# Side-chain replacements in a minibinder against a DUF86 domain-containing protein

The target is a DUF86 domain-containing protein from Chloroflexota.

Target sequence: MSHNKIETEYRDKTYLGDILDSIRRIEGYIHKVNKKAFLENLMMQDAVMRQIEIIGEASNNVSAEFQEKYDHLPWSQMRAIRNKIVHDYRGINIEIIWDTVKKDLPILKEQVSKFLGE

Starting minibinder sequence: MSEEAREARREFRRESRAYNAVMLILFMLASSTDDEEVREIISEIRDELQAAYMKIVERHEEEMEEFEEAEQ

Co-folded model of the target and the binder:
């Protein structure tokens, strides 16, 4: 294994750690918060969207080789979420953000946590 | 690691890939429509799929614990 390959794999795992950290921040932001409260809190919405953007950016930085080796992780879903926020700013539906937080991130957290041994 | 443990991991990876592919398609469909009723139906479908997948995850965790105990 070349030192470039080892360096890339180390960097890839760092990005996975960033993803996990951002999910945990979102969980903290919405602790005991229901959908109605989330839809009425613009500052919370912005904080959550920022963390989802970080998750997607970190997933974009993971190497193609790593993504192919660990193709059971939801790489395409992480990119799709970020792309929706970045490219559809005026058309962003905050209810889709809520669904992402409640339905997608717990599963993503589970898969990344197991991979990292956390 | 035993061959049984390796096979269980390969099966779980196949199941996870299929789940992720379906969830991506449902996300794309929900994001492409202006119809709130359609989005609600898709949200309900995603709930049921997630519940099914969590059962798969729980069973995989139990299998891995059993393999680890057998290796003690």
């Amino acid at each position: 294994m070349s030192h470039n390959k080892i360096e890339t794999e180390y960097r890839d795992k760092t990005y996975l750690g960033d993803i996990l950290d951002s999910i945990r921040r979102i969980e903290g932001y919405i602790h005991k918060v229901n959908k109605k409260a989330f839809l009425e809190n613009l500052m919370m919405q912005d904080a959550v969207m920022r963390q989802i953007e970080i998750i997607g950016e970190a997933s974009n930085n993971v190497s193609a080789e790593f993504q192919e080796k660990y193709d059971h992780l939801p790489w395409s879903q992480m990119r799709a979420i970020r792309n929706k926020i970045v490219h559809d700013y005026r058309g962003i539906n905050i209810e889709i953000i809520w669904d992402t937080v409640k339905k997608d991130l717990p599963i993503l957290k589970e898969q990344v946590s197991k991979f990292l041994g956390e | 690691m035993s061959e049984e443990a390796r096979e269980a991991r390969r099966e779980f990876r196949r199941e996870s890939r299929a789940y992720n592919a379906v969830m991506l398609i449902l996300f794309m469909l929900a994001s492409s429509t202006d119809d709130e009723e359609v989005r609600e139906i898709i949200s309900e479908i995603r709930d049921e799929l997630q519940a099914a997948y969590m059962k798969i995850v729980e069973r995989h965790e139990e299998e891995m614990e059993e393999f680890e105990e057998a290796e003690q």

All structures and changes in binding described here are computed predictions, not measurements.

## 1. R13→A and R17→E

The first mutant alters two arginines in binder helix 1. Both lie against the target's loop residue H72, and R17 also forms a salt bridge with target D71. The predicted effect is negative, and the starting design remains the current lead.

The mutant cannot be placed reliably on the target. Alanine shortens one side chain and glutamate would bring negative charge toward D71, so either replacement could be responsible.

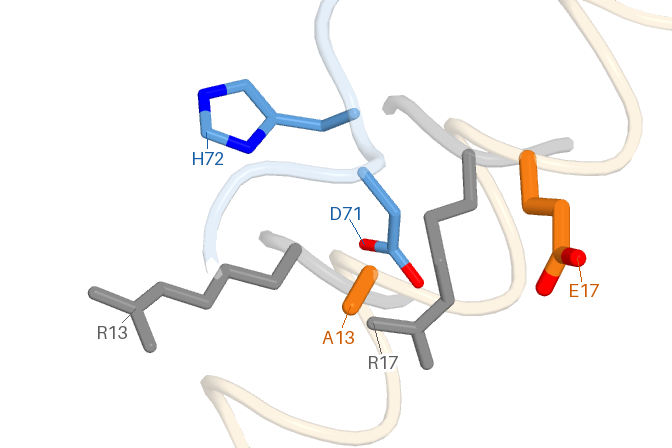
R13→A and R17→E beside target D71 and H72, with old side chains in gray, new ones in orange and target residues in blue. Each close-up shows one of several predicted models, with close polar atoms joined by dashes; some don't hold up in repeat predictions, and the text doesn't count them.

## 2. R17→N

Here only R17 changes, the binder residue that touches target H72 and pairs with D71. The mutant ranks worse and is set aside.

Its binding mode is uncertain. Asparagine is short and neutral, so it probably supplies neither the reach nor the charge that suits this acidic loop.

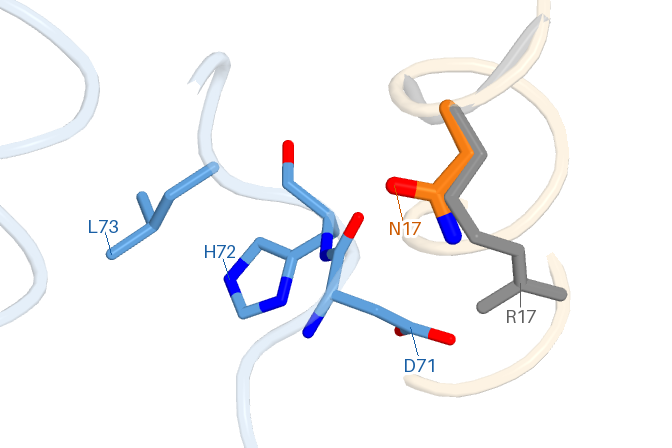
R17→N, laid onto the earlier design's pose, near target D71, H72 and L73.

## 3. F27→L and E61→D

F27, in binder helix 1, rests against target A80, I81 and K84. E61, in helix 2, pairs with target K114 but sits near the like-charged E110. The combined predicted effect is neutral, and neither replacement is kept.

L27 contacts target I96 instead, while D61 retains the K114 salt bridge without the close approach to E110. Binder R46 gains a salt bridge to target D99, and R17 leaves H72. Both replacements may be tolerated, or their effects may cancel.

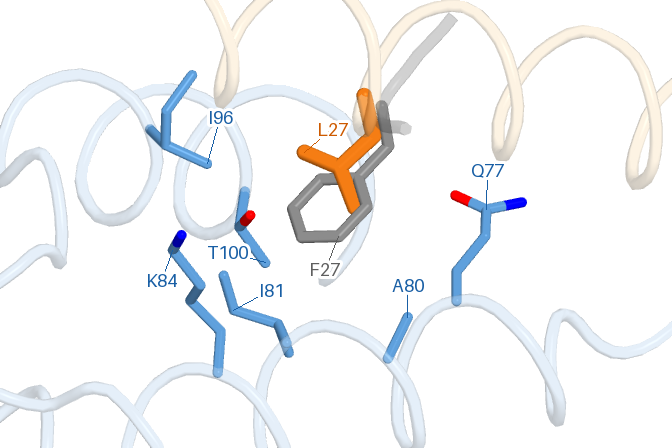
F27→L among target Q77, A80, I81, K84, I96 and T100.

## 4. S16→Y and F27→Y

This mutant places two tyrosines in binder helix 1. S16 only grazes target H72 and Q111, whereas F27 lies on A80, I81 and K84. The pair is predicted to diminish binding and is dropped.

No dependable complex emerges. Crowding at position 16 and a hydroxyl on a largely nonpolar patch at position 27 are both plausible causes.

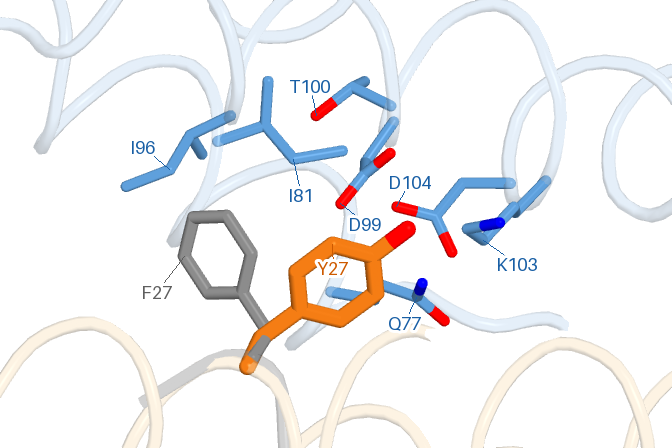
F27→Y, laid onto the earlier design's pose, with target residues including Q77, I81, I96 and T100.

## 5. R39→F

R39, in binder helix 2, makes only marginal contact with target N93. The mutant ranks better and becomes the current lead.

F39 settles against target E95, I96 and D99. Its ring probably covers the hydrophobic I96 and the carbon portions of the flanking acids, surface that arginine leaves unused. Elsewhere, binder S16 meets target H72, and E40 pairs with K35 while approaching the like-charged E95. Contacts from binder R17 to H72 and L24 to S76 are lost.

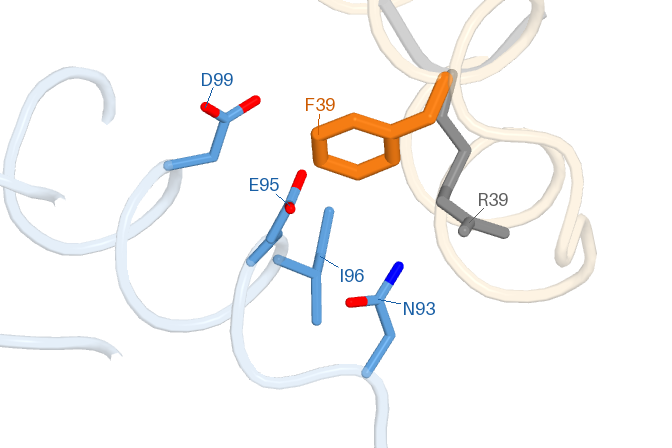
R39→F beside target N93, E95, I96 and D99.

## 6. R46→Y

In the current lead, R46 of binder helix 2 forms salt bridges with target D99 and D104. With tyrosine there, the predicted effect is strongly negative, so arginine stays.

The mutant has no trustworthy docked arrangement. A rigid, neutral ring cannot balance the aspartates, which suggests that this site needs a positive charge.

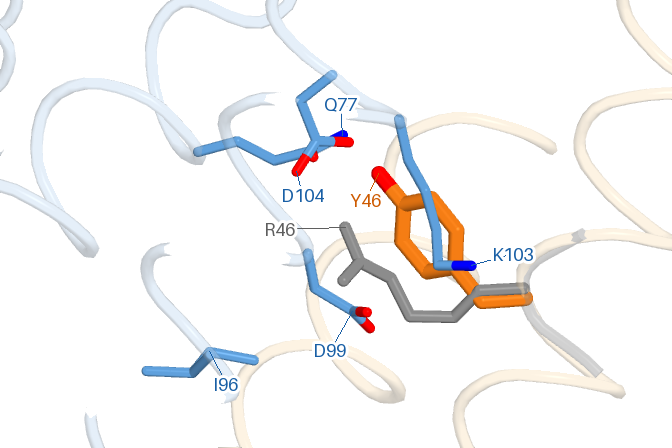
R46→Y, laid onto the earlier design's pose, with target residues including D99, K103 and D104.

## 7. Q50→A

Q50, in binder helix 2, hydrogen-bonds to the backbone of target K103 and touches K103 and I107. Alanine is predicted to boost binding and is carried forward.

A50 keeps only the I107 contact, but helix 1 gains: R17 returns to target H72, Y19 meets I107 and N20 hydrogen-bonds to Q111. A smaller side chain may let the binder seat more favorably, outweighing the lost hydrogen bond.

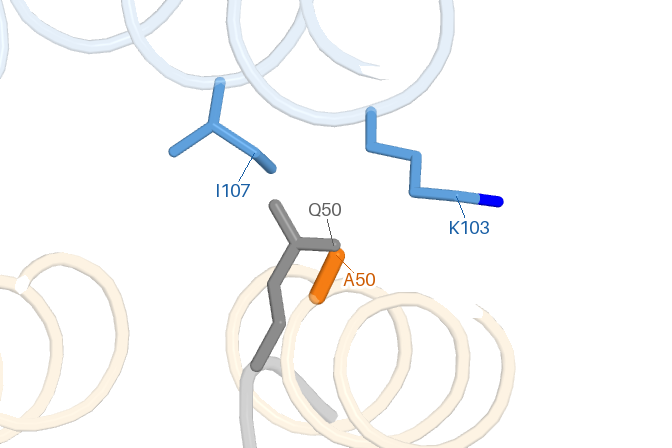
Q50→A next to target K103 and I107.

## 8. F39→L

Leucine takes the place of the binder ring that covers target E95, I96 and D99. This mutant ranks far worse, and F39 is retained.

Its position on the target is unresolved. Hydrophobicity alone seems insufficient here, perhaps because branched leucine lacks the broad, flat face of phenylalanine.

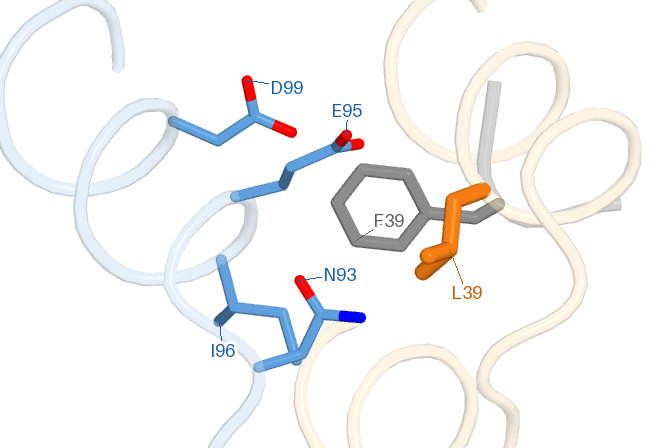
F39→L near target N93, E95, I96 and D99.

## 9. F39→H and A50→E

Both replacements fall in binder helix 2, where F39 contacts target E95, I96 and D99, and A50 contacts I107. Together they are predicted to diminish binding sharply, leaving the current lead unchanged.

The modelled complex is unreliable. Histidine offers a smaller, more polar ring, and glutamate adds bulk and charge beside an isoleucine, but their contributions cannot be separated.

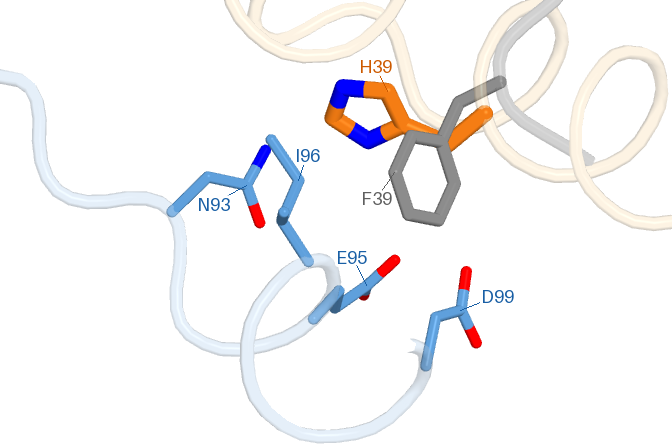
F39→H near target N93, E95, I96 and D99.

## 10. F39→R

This mutant restores the original arginine in place of binder F39, which lies across target E95, I96 and D99. The predicted effect is negative, and the reversion is not adopted.

R39 now forms a salt bridge with E95 but gives up the ring's contacts. Binder N20, L24 and S43 also lose their links to target Q111, S76 and D99, respectively. An exposed ion pair apparently offers less than aromatic coverage of this patch.

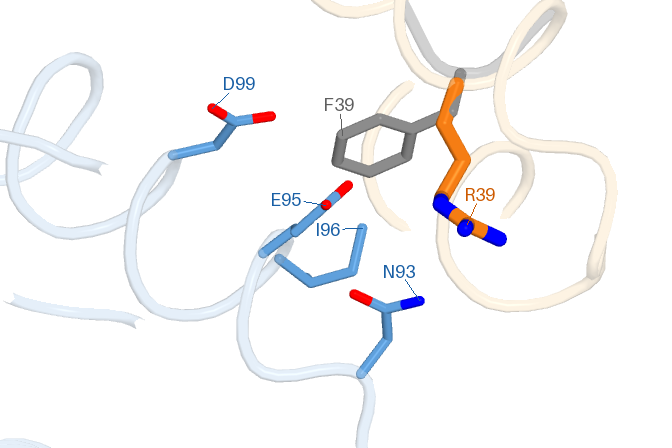
F39→R beside target N93, E95, I96 and D99.

## 11. R17→M

Methionine replaces binder R17, which touches target D71 and H72 and is salt-bridged to the former. The mutant ranks worse, so R17 remains.

M17 still reaches D71 but cannot pair with its charge. Binder R13 takes over the salt bridge and leaves H72, while N20 loses its hydrogen bond to target Q111. Taken with the asparagine result, this suggests that length without positive charge is not enough.

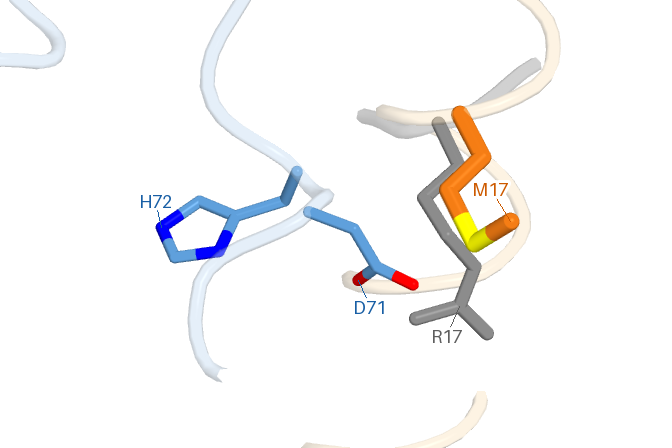
R17→M beside target D71 and H72.

## 12. F27→Y

Tyrosine now appears alone at binder position 27, where phenylalanine contacts target A80, I81 and I96 in the current lead. It is predicted to diminish binding and is discarded.

Y27 keeps I81 and I96 but loses A80, and binder Y53 no longer hydrogen-bonds to target Q111. The hydroxyl probably fits this nonpolar patch poorly and may shift the binder.

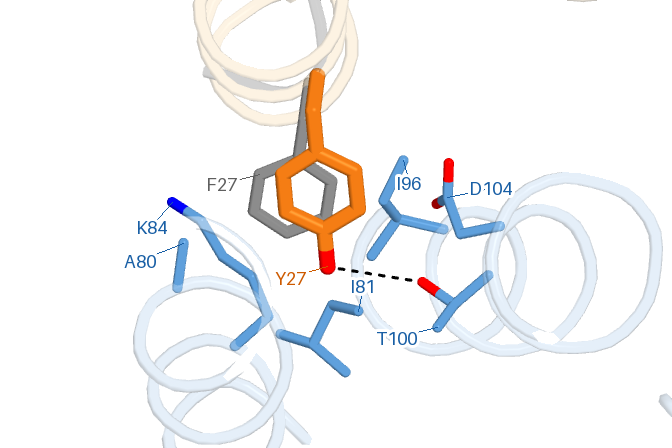
F27→Y among target residues including A80, I81, K84 and I96.

## 13. Y53→H

Y53, in binder helix 2, leans on target I107 and hydrogen-bonds to Q111. The predicted effect of histidine is strongly negative, and tyrosine is kept.

H53 merely brushes I107 and makes no bond to Q111. Binder N20 also loses Q111, and S31 detaches from target K84. Tyrosine is probably long enough to cover the isoleucine while reaching the glutamine, whereas histidine falls short.

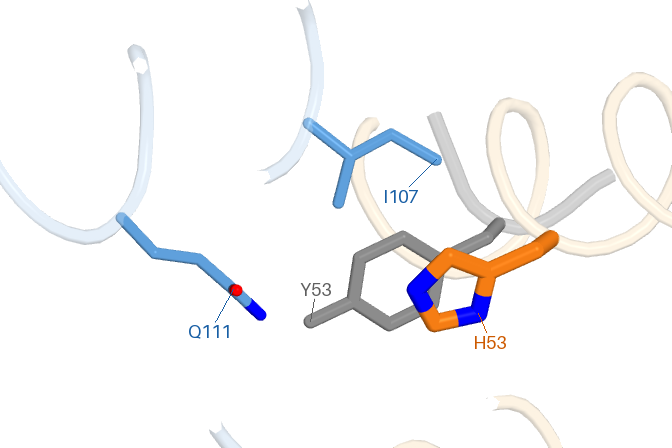
Y53→H beside target I107 and Q111.

## 14. Y19→F and D47→T

Y19, in binder helix 1, touches target I107, while D47, in helix 2, lies against target K103 and forms a salt bridge with it. The mutant ranks far better, and both replacements enter the current lead.

F19 keeps the I107 contact, and T47 hydrogen-bonds to K103. Binder L24 gains contact with target Q77, and S43 adds a hydrogen bond to K103 involving the backbone. Removing a hydroxyl beside I107 may help, as may removing negative charge from a binder facing target D99 and D104. Neither replacement is tested alone, so the credit cannot be assigned.

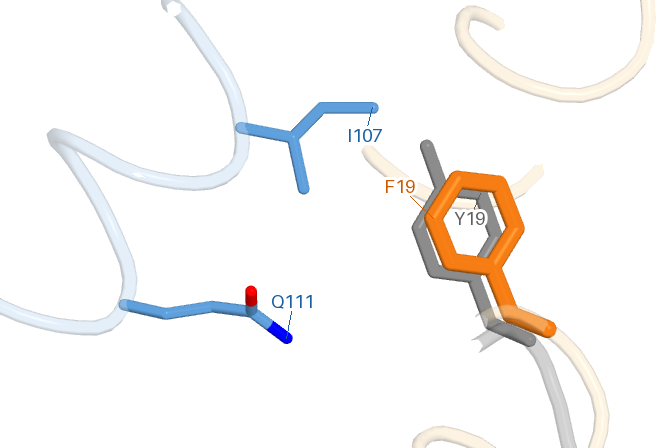
Y19→F beside target I107 and Q111.

## 15. V57→I

V57, in binder helix 2, rests on target E110. Isoleucine is predicted to boost binding, and this mutant takes over as the current lead.

I57 contacts target Q111 instead, while binder F19 loses I107. The extra carbon may fill space against the target helix, although the contacts alone do not explain the gain.

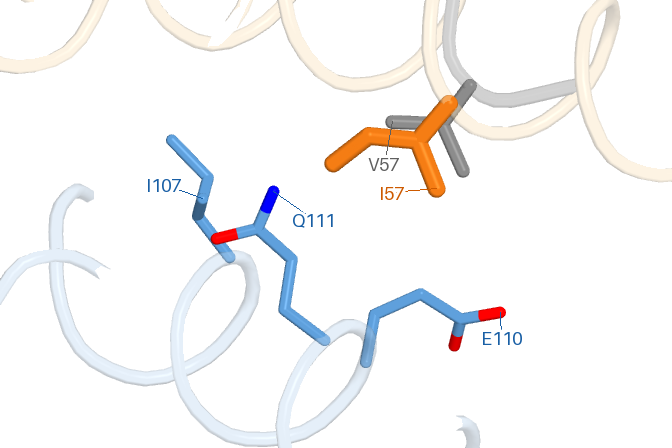
V57→I near target I107, E110 and Q111.

## 16. A50→G

In the current lead, binder A50 only skims target K103 and I107. With glycine, predicted binding is essentially unchanged, and alanine stays.

G50 remains in faint contact with I107. Binder F19, N20 and F39 gain interactions with target I107, Q111 and D99, respectively, while I57 loses Q111. Smallness seems to matter more here than any contact made by the methyl group.

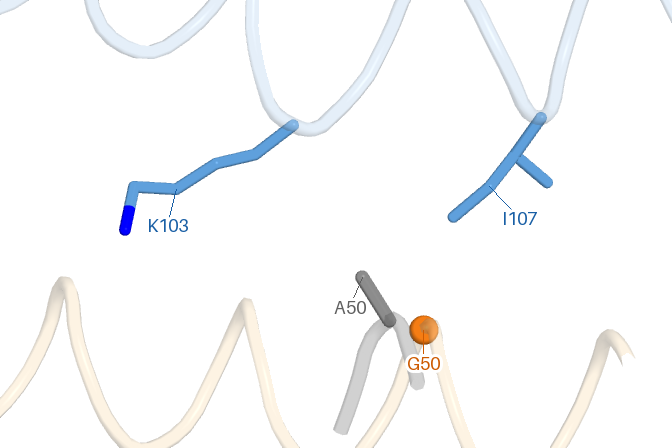
A50→G next to target K103 and I107.

## The final design and the target's preferences

The best design overall is mutant 15, which carries Y19→F, R39→F, D47→T, Q50→A and V57→I. It ranks far better than the starting design, and its interface is predicted with confidence.

Final sequence: MSEEAREARREFRRESRAFNAVMLILFMLASSTDDEEVFEIISEIRTELAAAYMKIIERHEEEMEEFEEAEQ

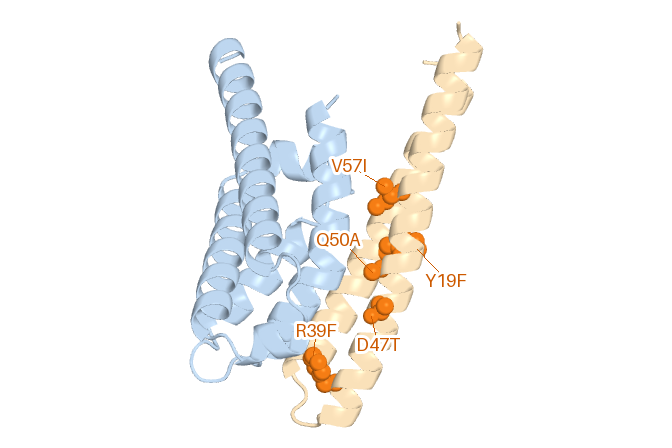
The final complex, with the target in pale blue, the binder in pale orange and side chains that differ from the start as orange spheres.

The predictions favor positive charge at two acidic sites, with binder R17 facing target D71 and R46 facing D99 and D104. They also favor well-fitted rings: binder F27 on target A80, I81, K84 and I96, F39 across E95 and I96, and Y53 covering I107 while hydrogen-bonding to Q111. Near target K103 and I107, binder position 50 is best kept small, and isoleucine is preferred to valine at position 57. F19 and T47 are favored as a pair.

The replacements to avoid, by the same predictions, are those that remove the charge at binder position 17 or 46, add a hydroxyl to F27, exchange F39 for leucine or arginine, or shorten Y53 to histidine. Additional polar contacts are not automatically helpful, since both Q50's hydrogen bond and R39's salt bridge belong to the less favored alternatives.